An antibody Fv against a bacterial PE-PGRS family protein

The starting design was an antibody Fv, a pair of heavy and light variable domains, modelled against a bacterial PE-PGRS family protein.

Starting design: VH: QVQLVQSGAEVKKPGASVKVSCKAFGYNFKYQGIHWVRQAPGQGLEWVGWILGMDGITNYAQKFQGRVTMTRDTSISTAYMELSRLRSDDTAVYYCARNSARSLAFLIWGQGTMVTVSS VL: DIQMTQSPSSVSASVGDRVTIACRASESIDDYLNWYQQRPGKAPQLLIYAASSLQSGVPSRFSGSGSGTDFTLTINSLQPEDFATYYCQQAYSDPYTFGGGTKLEIK

Target, possibly a single domain of the protein: MITVNVKPGSKKGPLVQTHDDGTLTIYVPERAVDGKANEAVTKLLAAHLGVPKSRLELVSGATARVKRFRVTP

Folding the sequences together gives this model.
Amino acid sequence: MITVNVKPGSKKGPLVQTHDDGTLTIYVPERAVDGKANEAVTKLLAAHLGVPKSRLELVSGATARVKRFRVTP
Amino acid sequence: QVQLVQSGAEVKKPGASVKVSCKAFGYNFKYQGIHWVRQAPGQGLEWVGWILGMDGITNYAQKFQGRVTMTRDTSISTAYMELSRLRSDDTAVYYCARNSARSLAFLIWGQGTMVTVSS
Amino acid sequence: DIQMTQSPSSVSASVGDRVTIACRASESIDDYLNWYQQRPGKAPQLLIYAASSLQSGVPSRFSGSGSGTDFTLTINSLQPEDFATYYCQQAYSDPYTFGGGTKLEIK
Repeated sequence: MITVNVKPGSKKGPLVQTHDDGTLTIYVPERAVDGKANEAVTKLLAAHLGVPKSRLELVSGATARVKRFRVTP
Repeated sequence: QVQLVQSGAEVKKPGASVKVSCKAFGYNFKYQGIHWVRQAPGQGLEWVGWILGMDGITNYAQKFQGRVTMTRDTSISTAYMELSRLRSDDTAVYYCARNSARSLAFLIWGQGTMVTVSS
Repeated sequence: DIQMTQSPSSVSASVGDRVTIACRASESIDDYLNWYQQRPGKAPQLLIYAASSLQSGVPSRFSGSGSGTDFTLTINSLQPEDFATYYCQQAYSDPYTFGGGTKLEIK
């Protein structure tokens, strides 16, 4: 389980920050209201982890700032 | 600075197994998957599978399912690919590779390991 | 599995020429298409990612275009170091798959 704090509409993005507790903060320029922020976050997380995008499952937080992902076999 | 260094060439007989290593330098091995791609002499590139350093989750191309095992040792930043029940058509150069930080493209490649299977 | 069809399989060209290589996916892969150059005896090297984005350090004579199923790699003003084999590759879903390659040779 990977916990991500999303910062949509951010000039810092695209950016992934890792934290000591194993959580991430992901900055994306896409705004939340456009519906594209979730796609941008998933793409950045997949690249950051080096896993195929299809193996990355959003488990919770589809409409929330805090999202949880799982890497599936 | 980021680099993948592979073990040396191997010559094997049919029915044997081979284990190729891929040592990572210059990045946090835990947070990146390692992909394995092979190339038979004079042929194209074929994806074998991947392993995530963090928890060792693997996925293999169906063609290799049951014959390939990918493992890692995070303490020495090294990924391994073991291929069993070798046959002559497993003769190939085996590459390890990893993504760039921003894309799903293989930016960093190992130098390749030639595995020759001959009787 | 997503099949990648690459054409032509070989091209004979001269220094200074423009060369275009085509790659077609068996189903839509959006822009998840990468291009690699491979010189004999060497590992592949990334040229283009996300269909059209030029990798840092790659000369601007290389460009990529396309989305969905049809993609092209273009090399403008071919240089001696460009004689190599080129592969497209989809990163839309595993298993990742490569085109059959295009060998670019000196005329």

Every structure and binding outcome here came from computation, and none from experiment. Binder residues carry the prefix H: or L: for the heavy or light chain, and target residues carry none. Numbering runs sequentially along each chain, without an antibody scheme.

The Fv sat over the end of a target helix and the loop following it. H:Gln32, H:Gly33 and H:His35 hydrogen-bonded to the target backbone from Ala47 to Gly50. In the second heavy-chain loop, H:Trp50, H:Leu52, H:Met54 and H:Ile57 covered a largely hydrophobic surface that included Ile2, Leu49, Val51, Pro52, Val71 and Pro73. From the third, H:Asn99 met Gly50, H:Leu104 lay against Ala46 and Ala47, and H:Arg102 reached the backbone of Pro14. On the light side, L:Tyr32 rested on Lys43, L:Asp94 and L:Tyr96 touched Pro52, and L:Asp94 formed a salt bridge with Arg55. Each variant was compared with the working design, meaning the best one so far.

The first variant, H:p.Ile57Trp, was predicted to bind worse than the start. The isoleucine had lain against Val71 and Pro73, whereas with tryptophan the complex could not be modelled reliably. The indole may have been too bulky for that patch, although there was no dependable structure to confirm it.

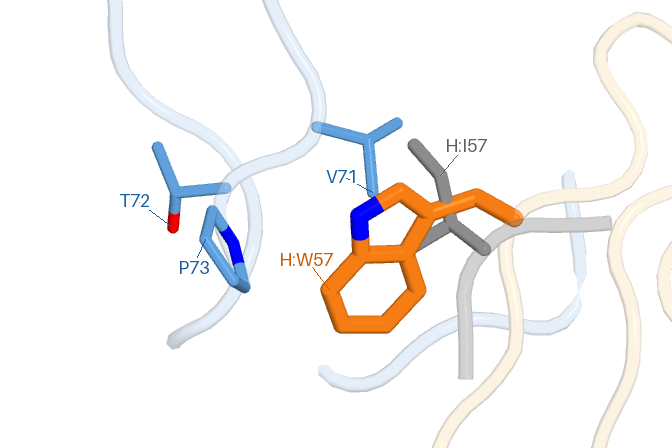
H:p.Ile57Trp beside Val71, Thr72 and Pro73, with the old side chain in gray, the new one in orange and target residues in blue. Only one of the repeated predictions is pictured each time, with dashes for its possible hydrogen bonds; the text follows the consensus of the predictions, so the two can differ.

With H:p.Arg102Ser, computed binding stayed about level. Serine gave up the hydrogen bond to Pro14 and only grazed Ala47. Elsewhere, H:Tyr31 and H:Asn99 gained hydrogen bonds to the target backbone while some leucine packing was lost. Either the arginine's bond mattered little or these shifts offset it, and the mutation was not kept.

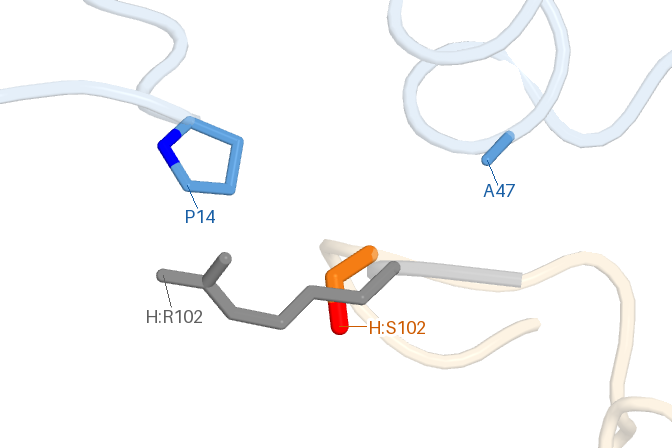
H:p.Arg102Ser with the target's Pro14 and Ala47.

Next door, H:p.Ser103Val made no appreciable difference to predicted binding. Both side chains merely brushed Ala47, so the more hydrophobic valine apparently found little to cover. H:Tyr31 picked up contacts with Gly22 and Leu24, but some packing on Ala46, Val51 and Pro52 disappeared. The start remained the working design.

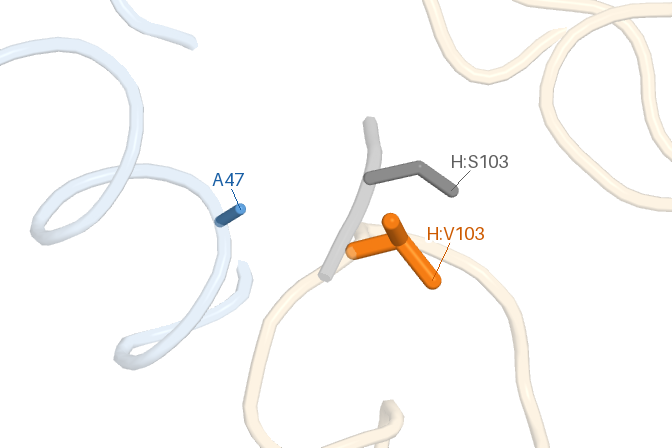
H:p.Ser103Val near the target's Ala47.

In the light chain, L:p.Asp31Leu was expected to bind about as well as the start. The aspartate had made glancing contact with Lys43, and leucine had no consistent partner. Removing a negative charge near a lysine can be costly, but this pair had formed no salt bridge, which may be why the swap was tolerated. It was not carried forward.

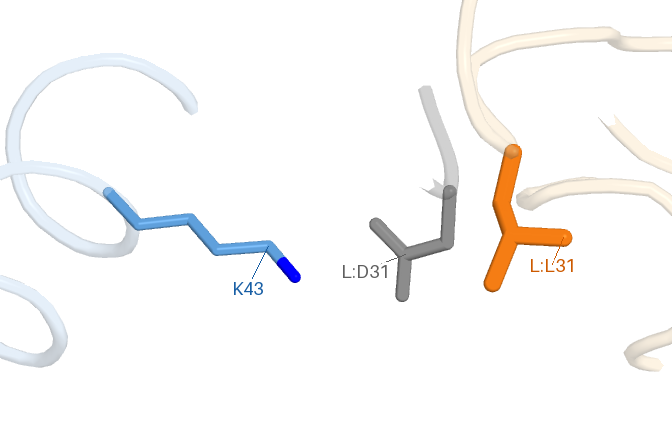
L:p.Asp31Leu with the target's Lys43.

The mutation H:p.Gly33Ile gave a predicted loss. Glycine had made a backbone-to-backbone hydrogen bond with Leu49, and the variant yielded no trustworthy arrangement of the two proteins. Such a bond draws the main chains close together, plausibly leaving too little room for a large, branched side chain. Glycine stayed.

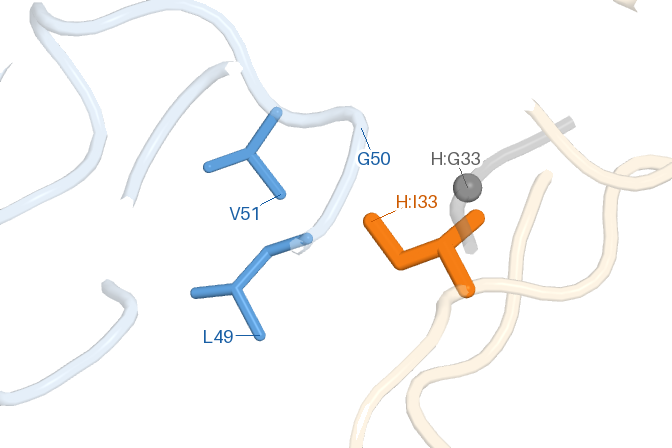
H:p.Gly33Ile beside the target's Leu49, Gly50 and Val51.

With L:p.Tyr96Phe, computed binding went up, and this variant became the working design. Either ring sat against Pro52, the chemical difference being the tyrosine hydroxyl. In the new complex, H:Tyr31 reached Leu24, H:Asn99 bonded to the Ala47 backbone and H:Leu104 traded Ala46 for Gly50, while H:Leu52 lost Val51. Similar shifts had accompanied neutral variants, so they were not a sufficient explanation. A reasonable inference was that a wholly nonpolar ring suited the proline's surroundings, since burying a hydroxyl without a partner costs energy.

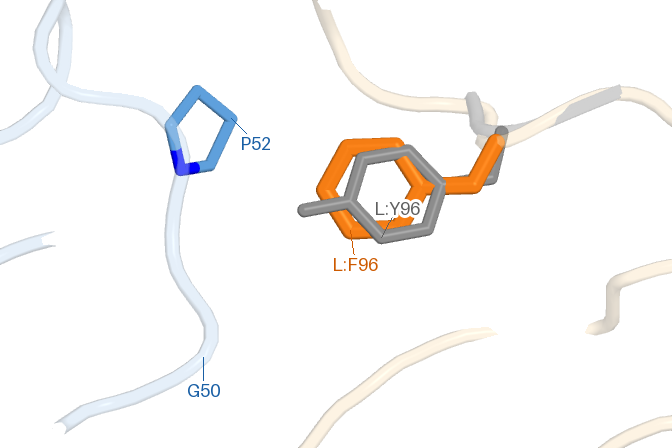
L:p.Tyr96Phe with the target's Gly50 and Pro52, the old binder superimposed on the new pose.

On that background, H:p.Asn99Gly was expected to be a weaker binder and was set aside. Asparagine had hydrogen-bonded to the backbone of Ala47 and His48 and nestled against Gly50, while glycine held no lasting contact. A short amide is well suited to pairing with exposed backbone at a helix end, and its removal probably explained the loss. Added loop flexibility may also have contributed.

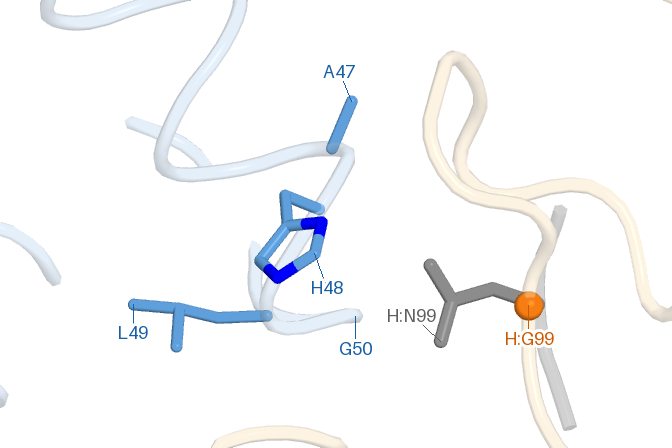
H:p.Asn99Gly with the target's Ala47, His48, Leu49 and Gly50.

The variant H:p.Ala101Tyr left the prediction essentially unchanged. Alanine had used its backbone to hydrogen-bond with His48, and tyrosine instead leaned against that residue. One kind of interaction seemed to have been exchanged for another of similar worth, so the working design kept its alanine.

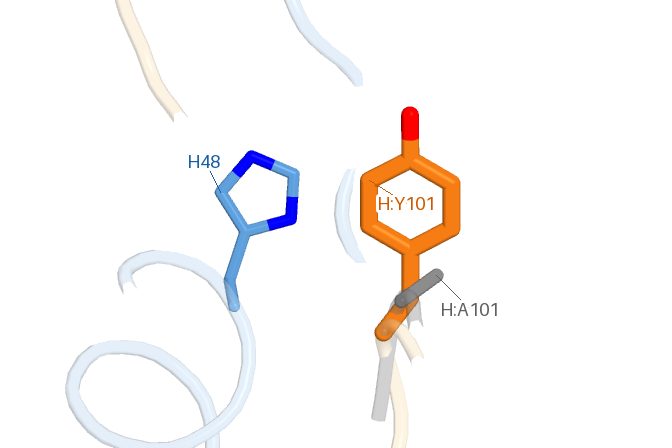
H:p.Ala101Tyr beside the target's His48.

Then came H:p.Ile57Val, a large predicted gain, which joined L:Phe96 in the working design. Valine touched Val71 and Pro73 just as isoleucine had, and the only new contact was a hydrogen bond from H:Gln32 to His48. Together with the tryptophan result, this suggested a tight site where a hydrophobic side chain shorter by one carbon let the Fv settle more comfortably. The contacts alone did not account for the size of the gain.

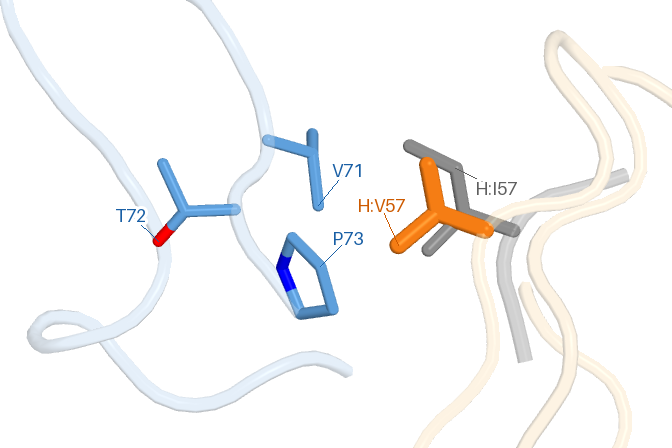
H:p.Ile57Val with the target's Val71, Thr72 and Pro73.

Two positions along, H:p.Asn59Glu was predicted to bind far worse and was dropped. Asparagine had only skimmed Arg55 and Pro73, and the glutamate variant could not be placed on the target with confidence. An acid near an arginine might look attractive, but Arg55 had a partner in L:Asp94 from the start. Crowding of negative charges or the cost of burying one were possible causes, though neither could be checked.

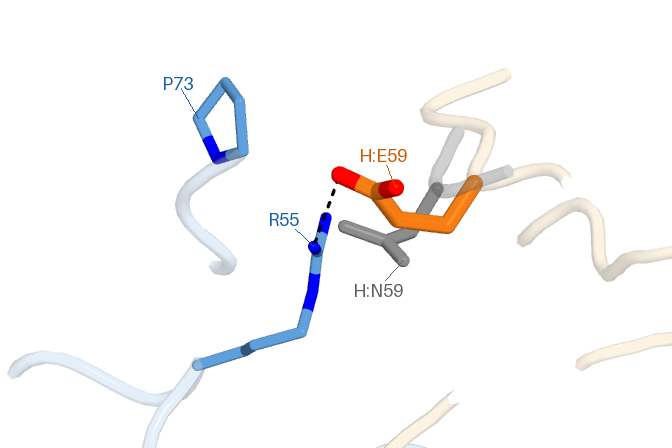
H:p.Asn59Glu near the target's Arg55 and Pro73.

For H:p.Arg102Trp, computed binding went down. In this working design the arginine made only faint contact with Ala47, and tryptophan did no more. Meanwhile, the H:Gln32 hydrogen bond to His48 gave way to simple packing. Since serine had been tolerated earlier, an indirect disturbance from the bulky ring seemed likelier than a need for positive charge. Arginine was retained.

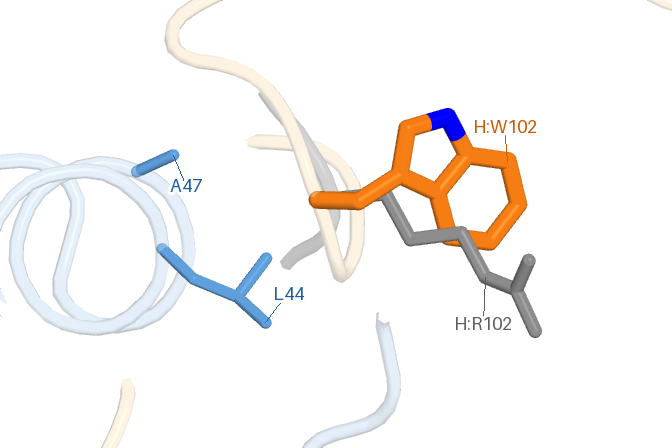
H:p.Arg102Trp with the target's Leu44 and Ala47.

The mutation H:p.Asp55Ser brought a predicted loss and was not kept. Aspartate had scarcely reached Val71, and serine had no stable contact, a difference too small to explain the result. The aspartate may have helped to shape the loop that presents H:Met54 and H:Val57, but that was conjecture.

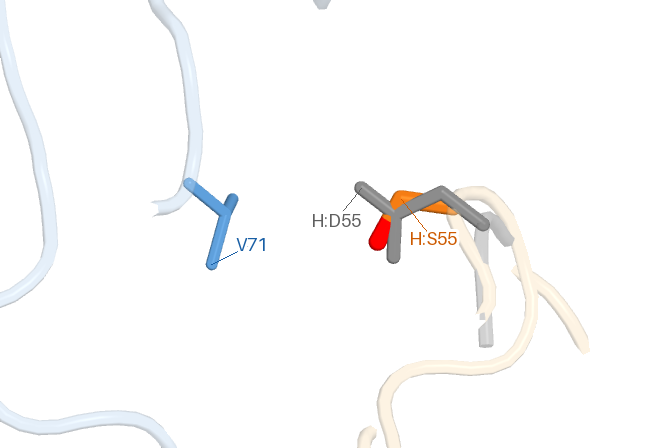
H:p.Asp55Ser near the target's Val71.

The variant H:p.Gly33Ala was expected to be a stronger binder, and it became the working design. The backbone hydrogen bond with Leu49 survived, and no new contact appeared to explain the gain. Alanine restricts the backbone more than glycine does, so it may have steadied the bonding geometry or filled a little spare space. Given the isoleucine result, the position seemed to have room for a methyl group but not for a bulky branch.

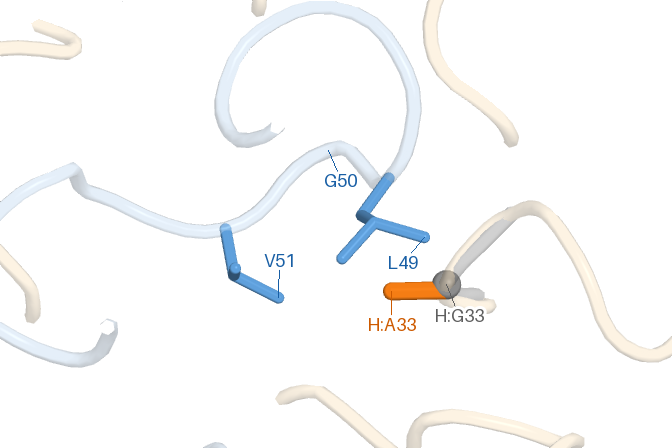
H:p.Gly33Ala beside the target's Leu49, Gly50 and Val51.

With H:p.Asn59Trp, predicted binding was about the same, and asparagine stayed. The indole made real packing contacts with Arg55 and Pro73, where asparagine had hardly touched, yet this brought no net benefit. Its tolerance did suggest that glutamate's trouble here had come from charge more than size.

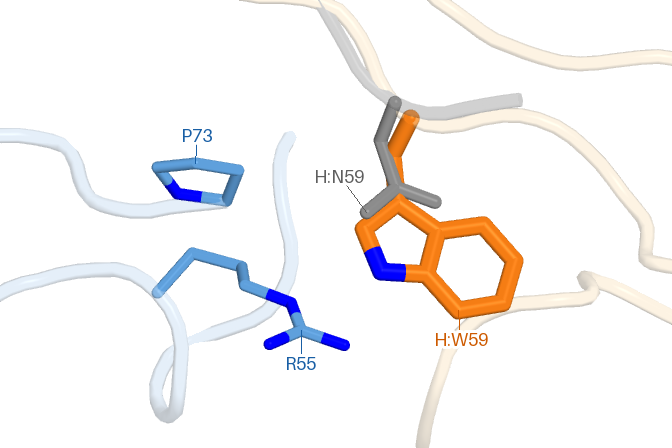
H:p.Asn59Trp with the target's Arg55 and Pro73.

Back in the light chain, L:p.Tyr32Trp was predicted to bind worse. By now the tyrosine only brushed Lys43 and Lys53, whereas tryptophan lay against Lys43. The contacts therefore did not explain the loss, though the larger ring may have fitted poorly among the binder's own loops. The working design kept tyrosine.

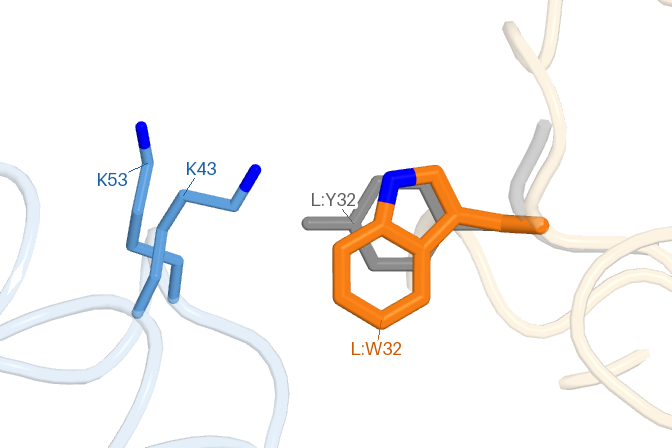
L:p.Tyr32Trp near the target's Lys43 and Lys53.

For H:p.His35Gln, computed binding held steady. Both residues hydrogen-bonded to the backbone of Gly50. A glutamine amide can often stand in for a histidine ring nitrogen, so the bond probably mattered more than the group supplying it. Histidine remained in place.

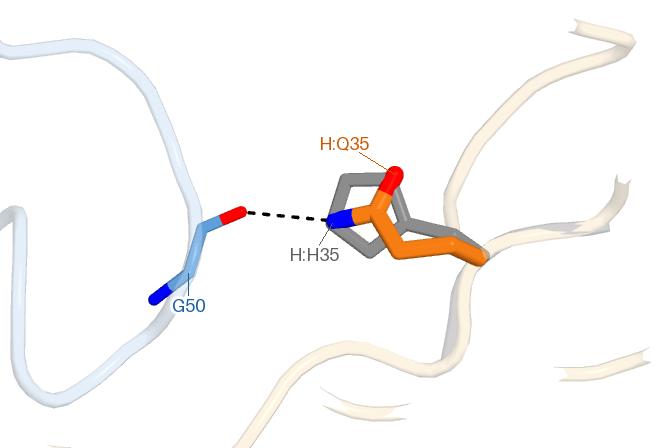
H:p.His35Gln beside the target's Gly50.

The best design overall was H:p.Gly33Ala + H:p.Ile57Val + L:p.Tyr96Phe. It was predicted to bind far better than the start, and its interface was modelled with confidence.

Final design: VH: QVQLVQSGAEVKKPGASVKVSCKAFGYNFKYQAIHWVRQAPGQGLEWVGWILGMDGVTNYAQKFQGRVTMTRDTSISTAYMELSRLRSDDTAVYYCARNSARSLAFLIWGQGTMVTVSS VL: DIQMTQSPSSVSASVGDRVTIACRASESIDDYLNWYQQRPGKAPQLLIYAASSLQSGVPSRFSGSGSGTDFTLTINSLQPEDFATYYCQQAYSDPFTFGGGTKLEIK

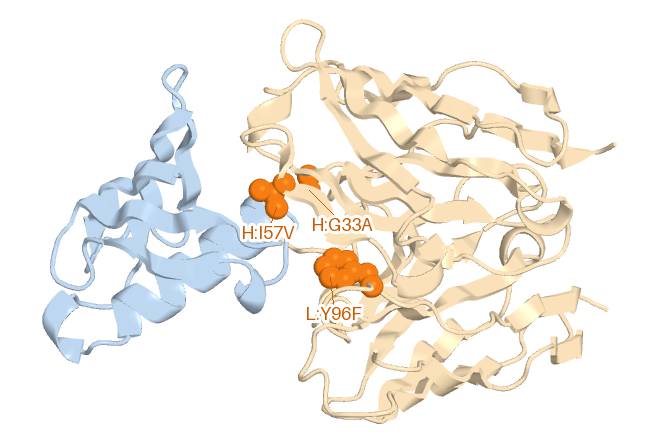
The whole final complex, with the target in pale blue, the binder in pale orange and the side chains that differ from the start as orange spheres.

Taken together, the predictions favored a binder that met the target backbone from Ala47 to Gly50 with hydrogen bonds. H:Gln32, H:Ala33, H:His35 and H:Asn99 carried that role. Position H:33 needed to be small, with alanine the best of those tried, H:35 accepted histidine or glutamine, and H:99 did better with its amide than with no side chain.

Around that polar center, the predictions favored closely fitted hydrophobic groups, above all a compact valine at H:57 against Val71 and Pro73, along with phenylalanine at L:96 against Pro52. H:Tyr31, H:Trp50, H:Leu52, H:Met54 and H:Leu104 supplied further packing, and L:Asp94 paired with Arg55, although none of these was varied.

The predictions disfavored bulky side chains at H:33 and H:57, tryptophan at H:102 or L:32, glutamate at H:59, and serine in place of H:Asp55. Larger aromatic rings gave no predicted gain even where they added packing. What this target rewarded in the models was a change of a single methyl or hydroxyl group at positions already in contact with it.